Biochemist: The target is a bacterial TfoX N-terminal domain-containing protein.

Target sequence: MAYDEGLADRVRDLLATTPGYAEKKMFGGLCFLIHGNMTAGVVKDELMLRVGEARFEKVLGRKHARPMDFTGRPMKGMVYVGVEGLKTKRQLESWLKPARAFAEELPPKVAKKKKRAAKKKATKRR

Starting minibinder: QDEFEEMMRRLAEIADEMEDIEEVNNFVERAAFMLAMYALANEGEGEGEEEEEEDEEDSEGIRRIKRFIRRIRRRIRRRFQ

Modelled complex:
Amino acid sequence: MAYDEGLADRVRDLLATTPGYAEKKMFGGLCFLIHGNMTAGVVKDELMLRVGEARFEKVLGRKHARPMDFTGRPMKGMVYVGVEGLKTKRQLESWLKPARAFAEELPPKVAKKKKRAAKKKATKRR
Amino acid sequence: QDEFEEMMRRLAEIADEMEDIEEVNNFVERAAFMLAMYALANEGEGEGEEEEEEDEEDSEGIRRIKRFIRRIRRRIRRRFQ
């Protein structure tokens, strides 16, 4: 496991009662989803957040927020926060709030059970 | 043309310039997770209904990242051995 389980537990405690809550482990990190939409993630001791374009500039302007721009271009609507910004429950709540708000604005992705292994049987058009 | 492929190429370039094995391994772990979040954010959203997520198979984007990370880790092992 390449993520801080204590930080992950703190995030879980704040998000788990949200309708549509789910978790997915991937690439040594833990991804948190709301109604199937990626919302937040923990890798190492950092918190990664999907806040969307509308909230991006405001959230990025907060102390300890950093853009996800490792490739030379910012990934719009995504920020990350290191340990200095995650010391208290209040700080963590303040980071998760815009991410949760954005996720709840998106259409749900996991509410349906359409798959029965037969794509020809389904009437879903593509 | 694929932005996703370009991101992977750039990440490989950055990893190749790192001289400390702990630094490069840490970077690759963070970068792999970042790419996965990007892939999840851009897959299927806004299309409406998709297949149920009951199957445990990785999406196309996640499979591409897995192959890429495996290749990069092999290259790191050779370079530091």
């Amino acid at each position: 496991m390449a993520y801080d389980e204590g930080l992950a537990d703190r995030v879980r405690d704040l998000l788990a009662t949200t309708p549509g809550y789910a978790e997915k482990k991937m690439f040594g990190g833990l991804c948190f989803l709301i109604h199937g939409n990626m919302t937040a993630g923990v890798v190492k001791d950092e918190l990664m957040l999907r806040v969307g374009e509308a909230r991006f500039e405001k959230v990025l302007g907060r102390k300890h927020a950093r853009p996800m721009d490792f490739t030379g271009r910012p990934m719009k609507g995504m920020v990350y926060v290191g340990v200095e910004g995650l010391k208290t429950k209040r700080q963590l709540e303040s980071w998760l709030k815009p991410a949760r708000a954005f996720a709840e604005e998106l259409p749900p992705k996991v509410a349906k059970k359409k798959k029965r292994a037969a794509k020809k049987k389904a009437t879903k058009r593509r | 043309q694929d932005e996703f492929e370009e991101m992977m190429r750039r990440l490989a370039e950055i990893a190749d310039e790192m001289e400390d094995i702990e630094e490069v391994n840490n970077f690759v772990e963070r970068a792999a997770f970042m790419l996965a979040m990007y892939a999840l954010a851009n897959e299927g959203e806004g299309e409406g209904e998709e297949e149920e997520e009951e199957d445990e198979e990785d999406s196309e984007g996640i499979r591409r990242i897995k192959r890429f990370i495996r290749r990069i880790r092999r290259r790191i092992r050779r370079r530091f051995q």

Structural biologist: All structures and outcomes here are computed predictions, not experimental measurements.

Biochemist: What does the binder mutation A32N do?

Structural biologist: Predicted binding is weaker. Binder A32, on helix 2, rests against target F27, whereas asparagine only grazes that ring. A larger, polar side chain probably fits poorly beside this hydrophobic residue. The starting design remains the baseline.

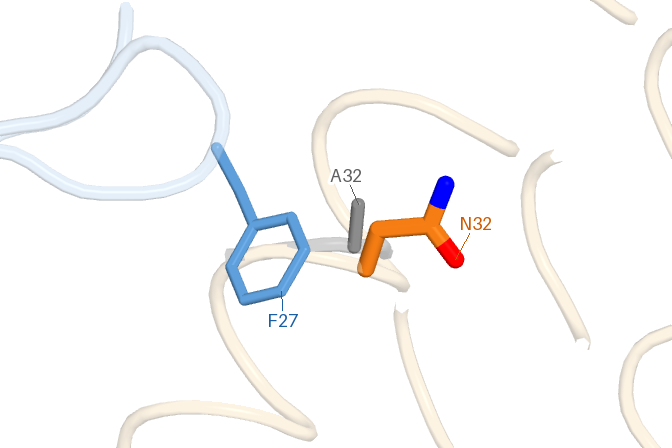
A32N beside target F27, with the old side chain gray, the new one orange and the target blue. Here and below, any dashes link polar atoms that lie close in one sampled model; the text counts only contacts that most of the models share.

Biochemist: How about R30N, E49D and E51D together?

Structural biologist: The calculation disfavors them, so they are dropped. Binder R30, on helix 2, forms a salt bridge with target E46. Short, neutral asparagine loses it, merely brushing target V43 and K44, and the pose shifts. Neither aspartate on helix 3 makes steady contact. The lost bridge is a plausible cause, though it isn't isolated.

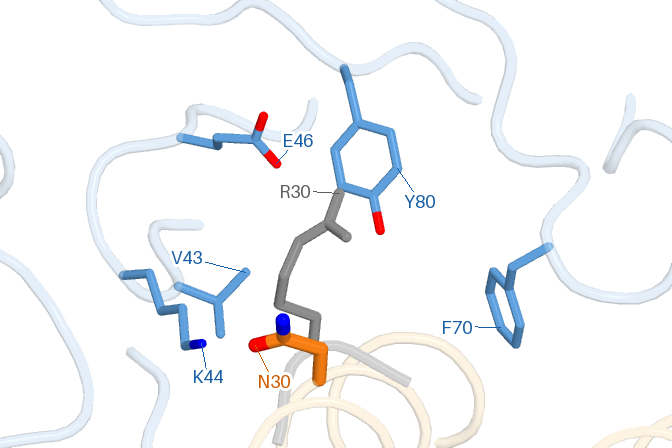
R30N with target V43, K44 and E46.

Biochemist: And F33I, M37I and E49D?

Structural biologist: Computed binding goes down, and the baseline stays. On helix 2, binder F33 nestles among target M26, G29, L30, C31, G41, V43 and M48, but isoleucine reaches only target F27, G29 and V43. Binder I37 keeps target M38 and M48 but loses G41, binder D49 makes no lasting contact, and the pose moves. The branched side chains may fill this pocket poorly.

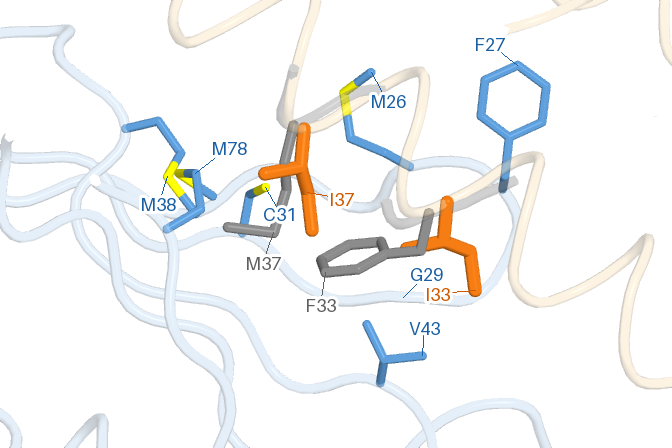
F33I and M37I with target M26, F27, G29, M38 and V43.

Biochemist: What happens with F33V alone?

Structural biologist: It is predicted to be damaging and isn't kept. Like isoleucine, valine meets target F27, G29 and V43 but gives up the rest of the pocket, including C31 and M48. This isolates binder position 33 and suggests that being hydrophobic is not enough there without the ring's size and shape.

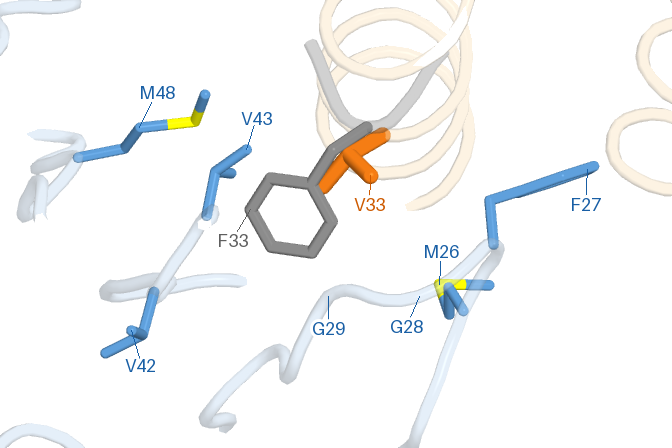
F33V with target M26, F27, G29, V43 and M48.

Biochemist: How does a design with L11N, R30K and D55E fare?

Structural biologist: Predicted binding is weaker, so the baseline holds. On helix 1, binder N11 still touches target F70, as leucine does. Binder K30 preserves the bridge to target E46 and adds V43, while binder loop position 55 stays unengaged. The contacts don't explain the decline, although a polar amide may be a poorer partner for an aromatic ring.

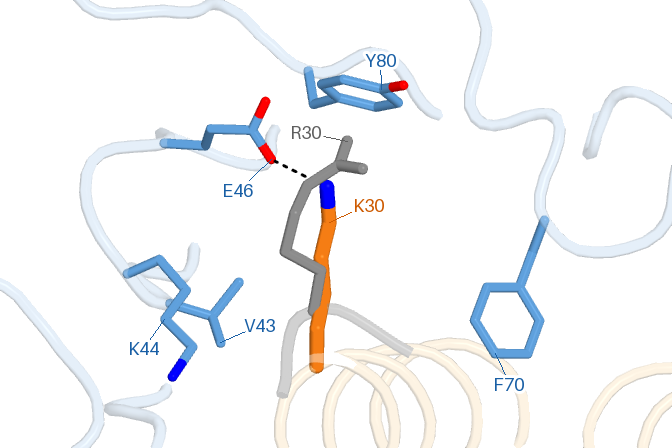
R30K with target V43, K44 and E46.

Biochemist: What about E29T?

Structural biologist: Computed binding goes up, making this the new baseline. Binder E29, on helix 2, has a salt bridge to target K44, whereas threonine lies against that lysine. On helix 1, binder R10 gains contact with target R73, and binder I14 with target T71. Perhaps the smaller residue lets the binder settle in a way that outweighs the lost charge pair.

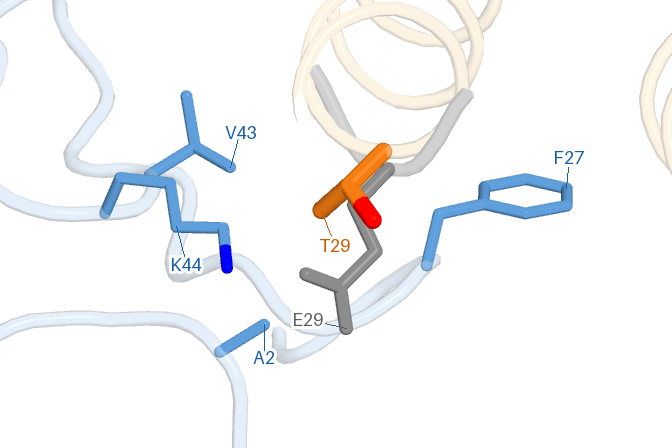
E29T with target A2, F27, V43 and K44.

Biochemist: What if we add R10Y, L11V and F27K, at the binder's own F27?

Structural biologist: That is predicted to be severely damaging and is discarded. Binder R10 hydrogen-bonds to the backbone of target T71, while tyrosine contacts target F70 instead. Binder L11 touches target F70 and T71, but valine just skims F70. Binder F27, on helix 2, also leans on target F70, and lysine loses that contact. The hydrophobic cover around that ring probably suffers, but no single mutation can be blamed.

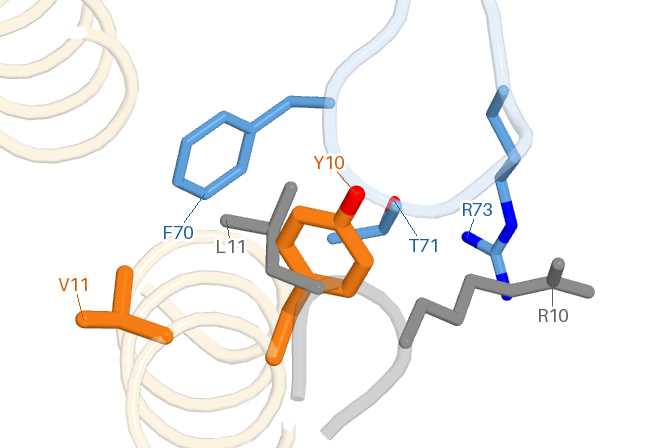
R10Y and L11V with target F70, T71 and R73.

Biochemist: And M7Y, M37I and A41F?

Structural biologist: Computed binding goes down sharply, so none is kept. Binder position 7, on helix 1, touches target T71 either way. Binder I37 trades target M48 for M26 and M78. On helix 2, binder A41 hydrogen-bonds through its backbone to target R50; phenylalanine contacts R50 and M78 but loses that bond. Its bulk may disturb the helix's seating, though the other mutations could contribute.

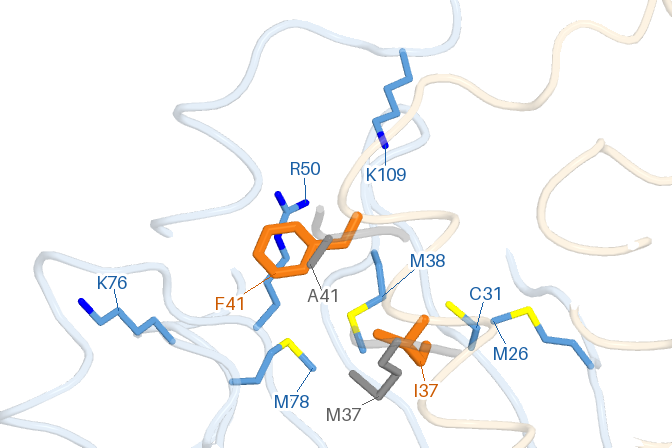
M37I and A41F with target M26, M38, R50 and M78.

Biochemist: What do L11A, E43L and E50D do?

Structural biologist: They are predicted to be tolerated, with no clear gain, so the baseline stands. Binder A11 keeps target F70 but loses T71. Binder position 43 loses a faint contact with target K109, and position 50 lets go of target K112. Meanwhile binder A31 and L35 pick up target F70, possibly compensating for the smaller side chain.

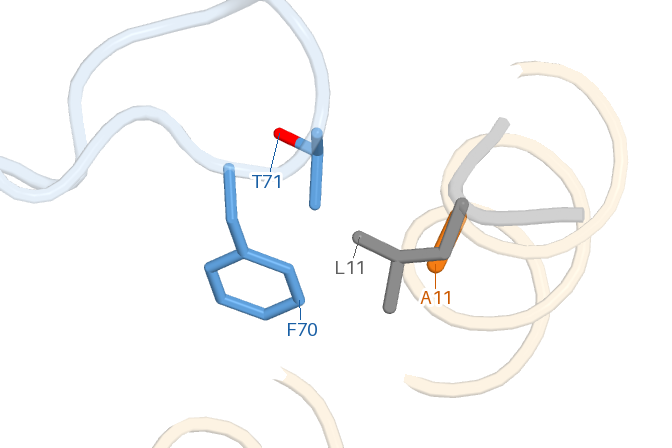
L11A with target F70 and T71.

Biochemist: How about F27Y, D55E and I62F?

Structural biologist: This design is favored by the calculation and becomes the baseline. Binder Y27 stays against target F70 and adds a hydrogen bond to its backbone. On helix 4, binder I62 reaches only target F27, whereas phenylalanine also spans K24 and M26. Binder E55 makes no steady contact. Either aromatic mutation could account for the gain.

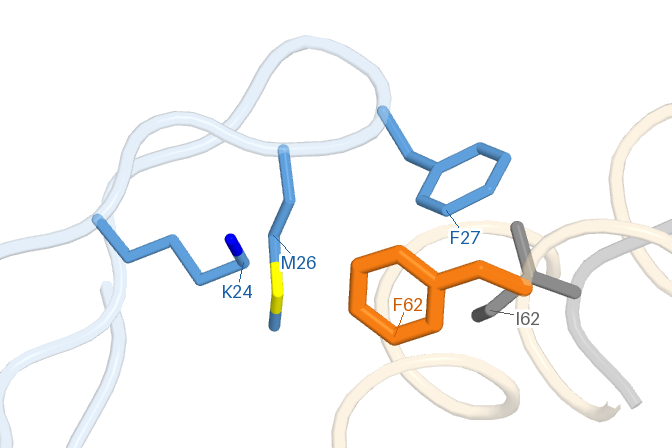
I62F with target K24, M26 and F27.

Biochemist: What does A31T do to that design?

Structural biologist: Predicted binding is weaker, so alanine stays. Binder A31, on helix 2, only grazes target F70. Threonine makes fuller contact, and binder M37 gains target M26. Those additions don't explain the result, but threonine's lower preference for helices might.

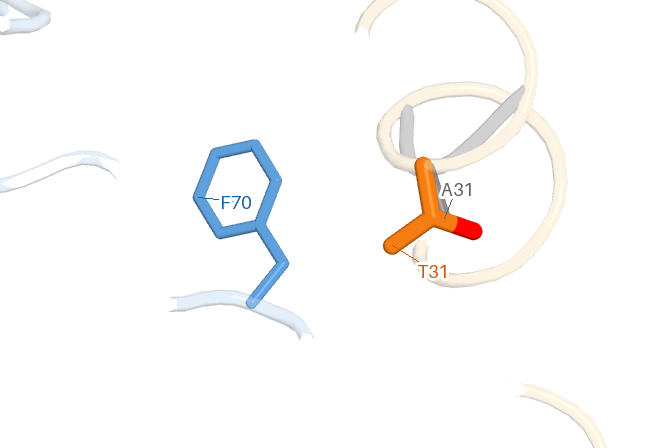
A31T beside target F70.

Biochemist: And reversing a charge with R10E?

Structural biologist: The calculation disfavors it, and arginine is retained. Binder R10 touches target T71 and sits near the similarly charged R73. Glutamate forms a salt bridge with R73 and a hydrogen bond with T71. However, the pose shifts: binder M7 exchanges target T71 and M75 for F70 and R73, and binder L11 loses target T71. That rearrangement may cost more than the charge pair returns.

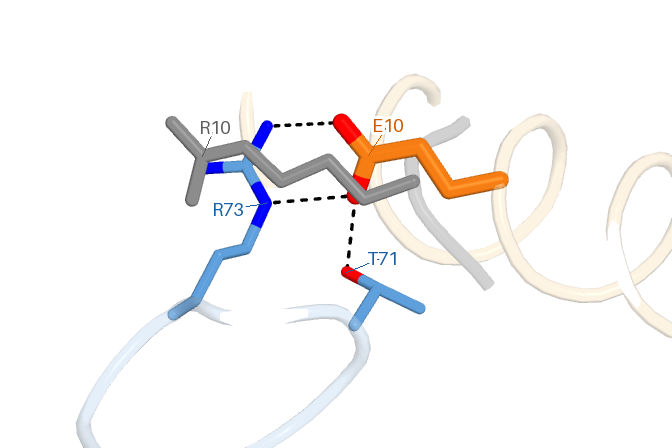
R10E with target T71 and R73.

Biochemist: What comes of M34F, E49R and E52R?

Structural biologist: They are predicted to be advantageous, and all enter the baseline. On helix 2, binder F34 meets target M68, F70 and M75, just as methionine does, and binder M37 gains target M26. On helix 3, binder R49 only brushes target K114, and binder R52 has no stable partner. A rigid ring may fill the hydrophobic patch better, but the changed charge could also matter.

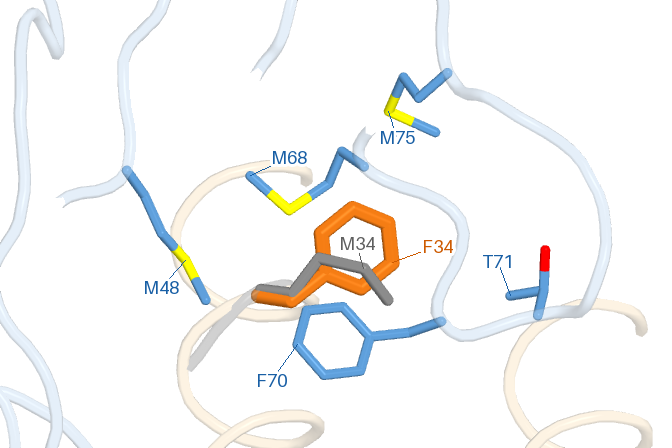
M34F with target M48, M68, F70 and M75.

Biochemist: How about F33H, F34L and E56Y?

Structural biologist: Predicted binding is far weaker, and the design is set aside. In the baseline, binder F33 and F34 occupy neighboring hydrophobic sites, and binder loop residue E56 forms a salt bridge with target K24. The mutant cannot be placed reliably, so its contacts are unknown. Changing all these positions plausibly removes too much support.

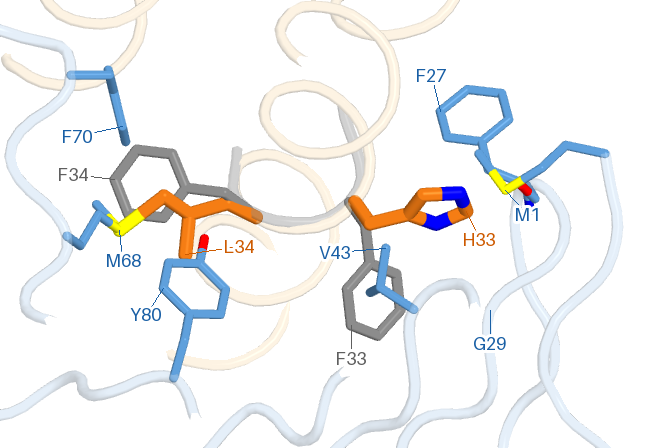
F33H and F34L with target F27, V43, M68 and F70.

Biochemist: And A32G, G46L and R49T?

Structural biologist: Computed binding is essentially unchanged, so the baseline stays. Glycine loosens binder position 32's contact with target F27. Binder loop position 46 loses glancing contacts with target V110 and K114, and position 49 no longer brushes target K114. These contacts seem dispensable here, suggesting that A32N's problem is size or polarity rather than lost contact.

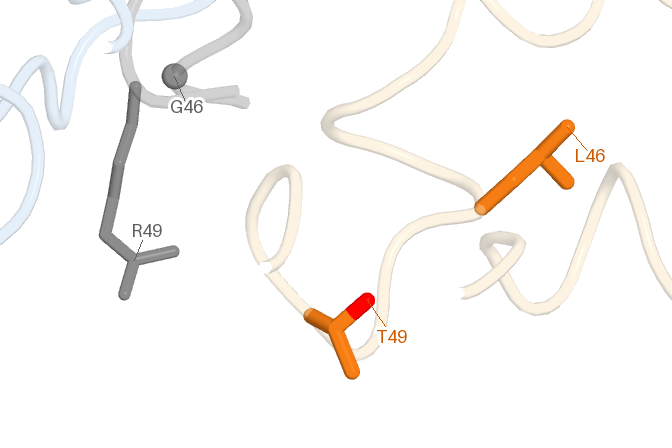
R49T and G46L, with the old binder overlaid on the new pose and no target residue near enough to draw.

Biochemist: What does L40Y do?

Structural biologist: It is strongly disfavored by the calculation, so leucine stays. Binder L40, on helix 2, sits against target M26 and M38. Tyrosine keeps the backbone hydrogen bond to target K109 but contacts K24 and L33 instead of those methionines. Binder A32 also loses target F27, and binder M37 loses target A40. The longer, polar-tipped ring apparently cannot fit leucine's space.

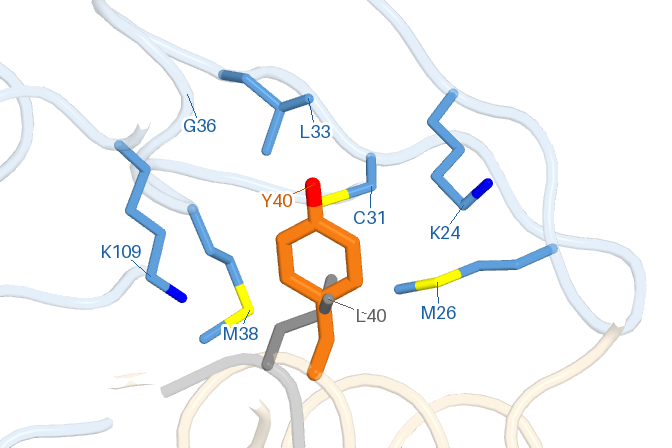
L40Y with target K24, M26, L33, M38 and K109.

Biochemist: What about M7S, Y27H and A36V?

Structural biologist: Computed binding goes down steeply, and none is carried forward. Binder S7 keeps target T71 but loses M75. Binder H27 still touches target F70 but lacks the hydrogen bond, and binder L11 loses target F70 and T71. On helix 2, binder V36 meets target M26 and F27, as alanine does. A looser hold on that target loop or crowding by valine could be responsible.

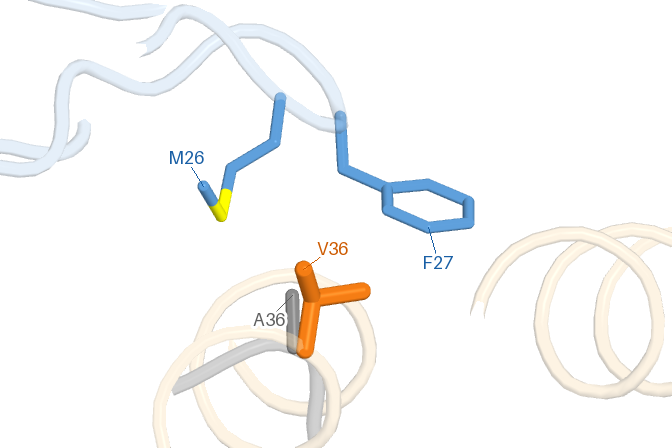
A36V with target M26 and F27.

Biochemist: And E3D, R10E and A36V?

Structural biologist: The combination is predicted to be highly damaging and isn't adopted. Binder position 3 stays off the interface, and binder V36 keeps alanine's partners. Binder E10 again pairs with target R73, and again the pose shifts, with binder F33 losing target V42 and binder M37 losing target M26. The drop exceeds that for R10E alone, casting suspicion on valine, though the baselines differ and A36V is never isolated.

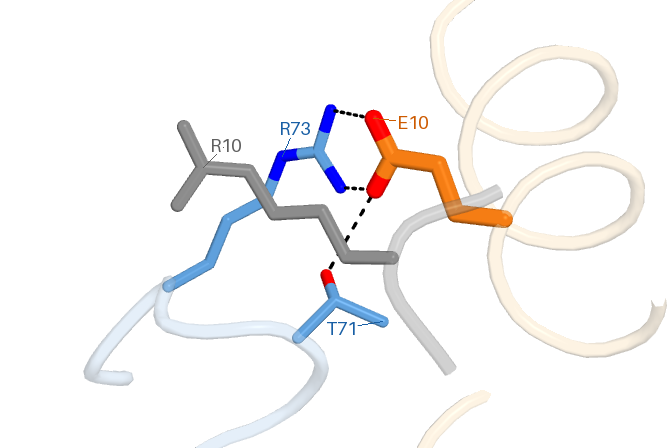
R10E beside target T71 and R73.

Biochemist: Which design comes out best overall?

Structural biologist: The one carrying F27Y, E29T, M34F, E49R, E52R, D55E and I62F. Its predicted binding is far stronger than the starting design's, and its interface is modelled with confidence.

Final sequence: QDEFEEMMRRLAEIADEMEDIEEVNNYVTRAAFFLAMYALANEGEGEGREEREEEEEDSEGFRRIKRFIRRIRRRIRRRFQ

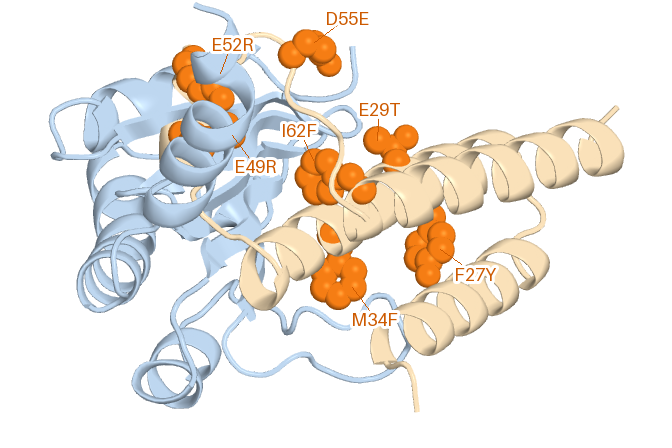
The final complex, with the target pale blue, the binder pale orange and side chains that differ from the start as orange spheres.

Biochemist: So what does this target want from a binder?

Structural biologist: The predictions favor a closely fitted hydrophobic face on helix 2: binder F33 in the pocket around target C31, V43 and M48, with binder M37 and L40 against target M26 and M38. They also favor aromatic binder residues Y27 and F34 around target F70, and binder F62 over target M26 and F27, although each arrives alongside other mutations. Among polar positions, they prefer binder T29 to glutamate beside target K44, and appear to favor keeping binder R30 by target E46 and binder R10 by target T71.

On the binder, they argue against smaller branched residues at 33, tyrosine at 40, asparagine at 32, threonine at 31 and, less certainly, added bulk at 36 and 41. They also disfavor glutamate at 10, where the new salt bridge comes with a shifted pose.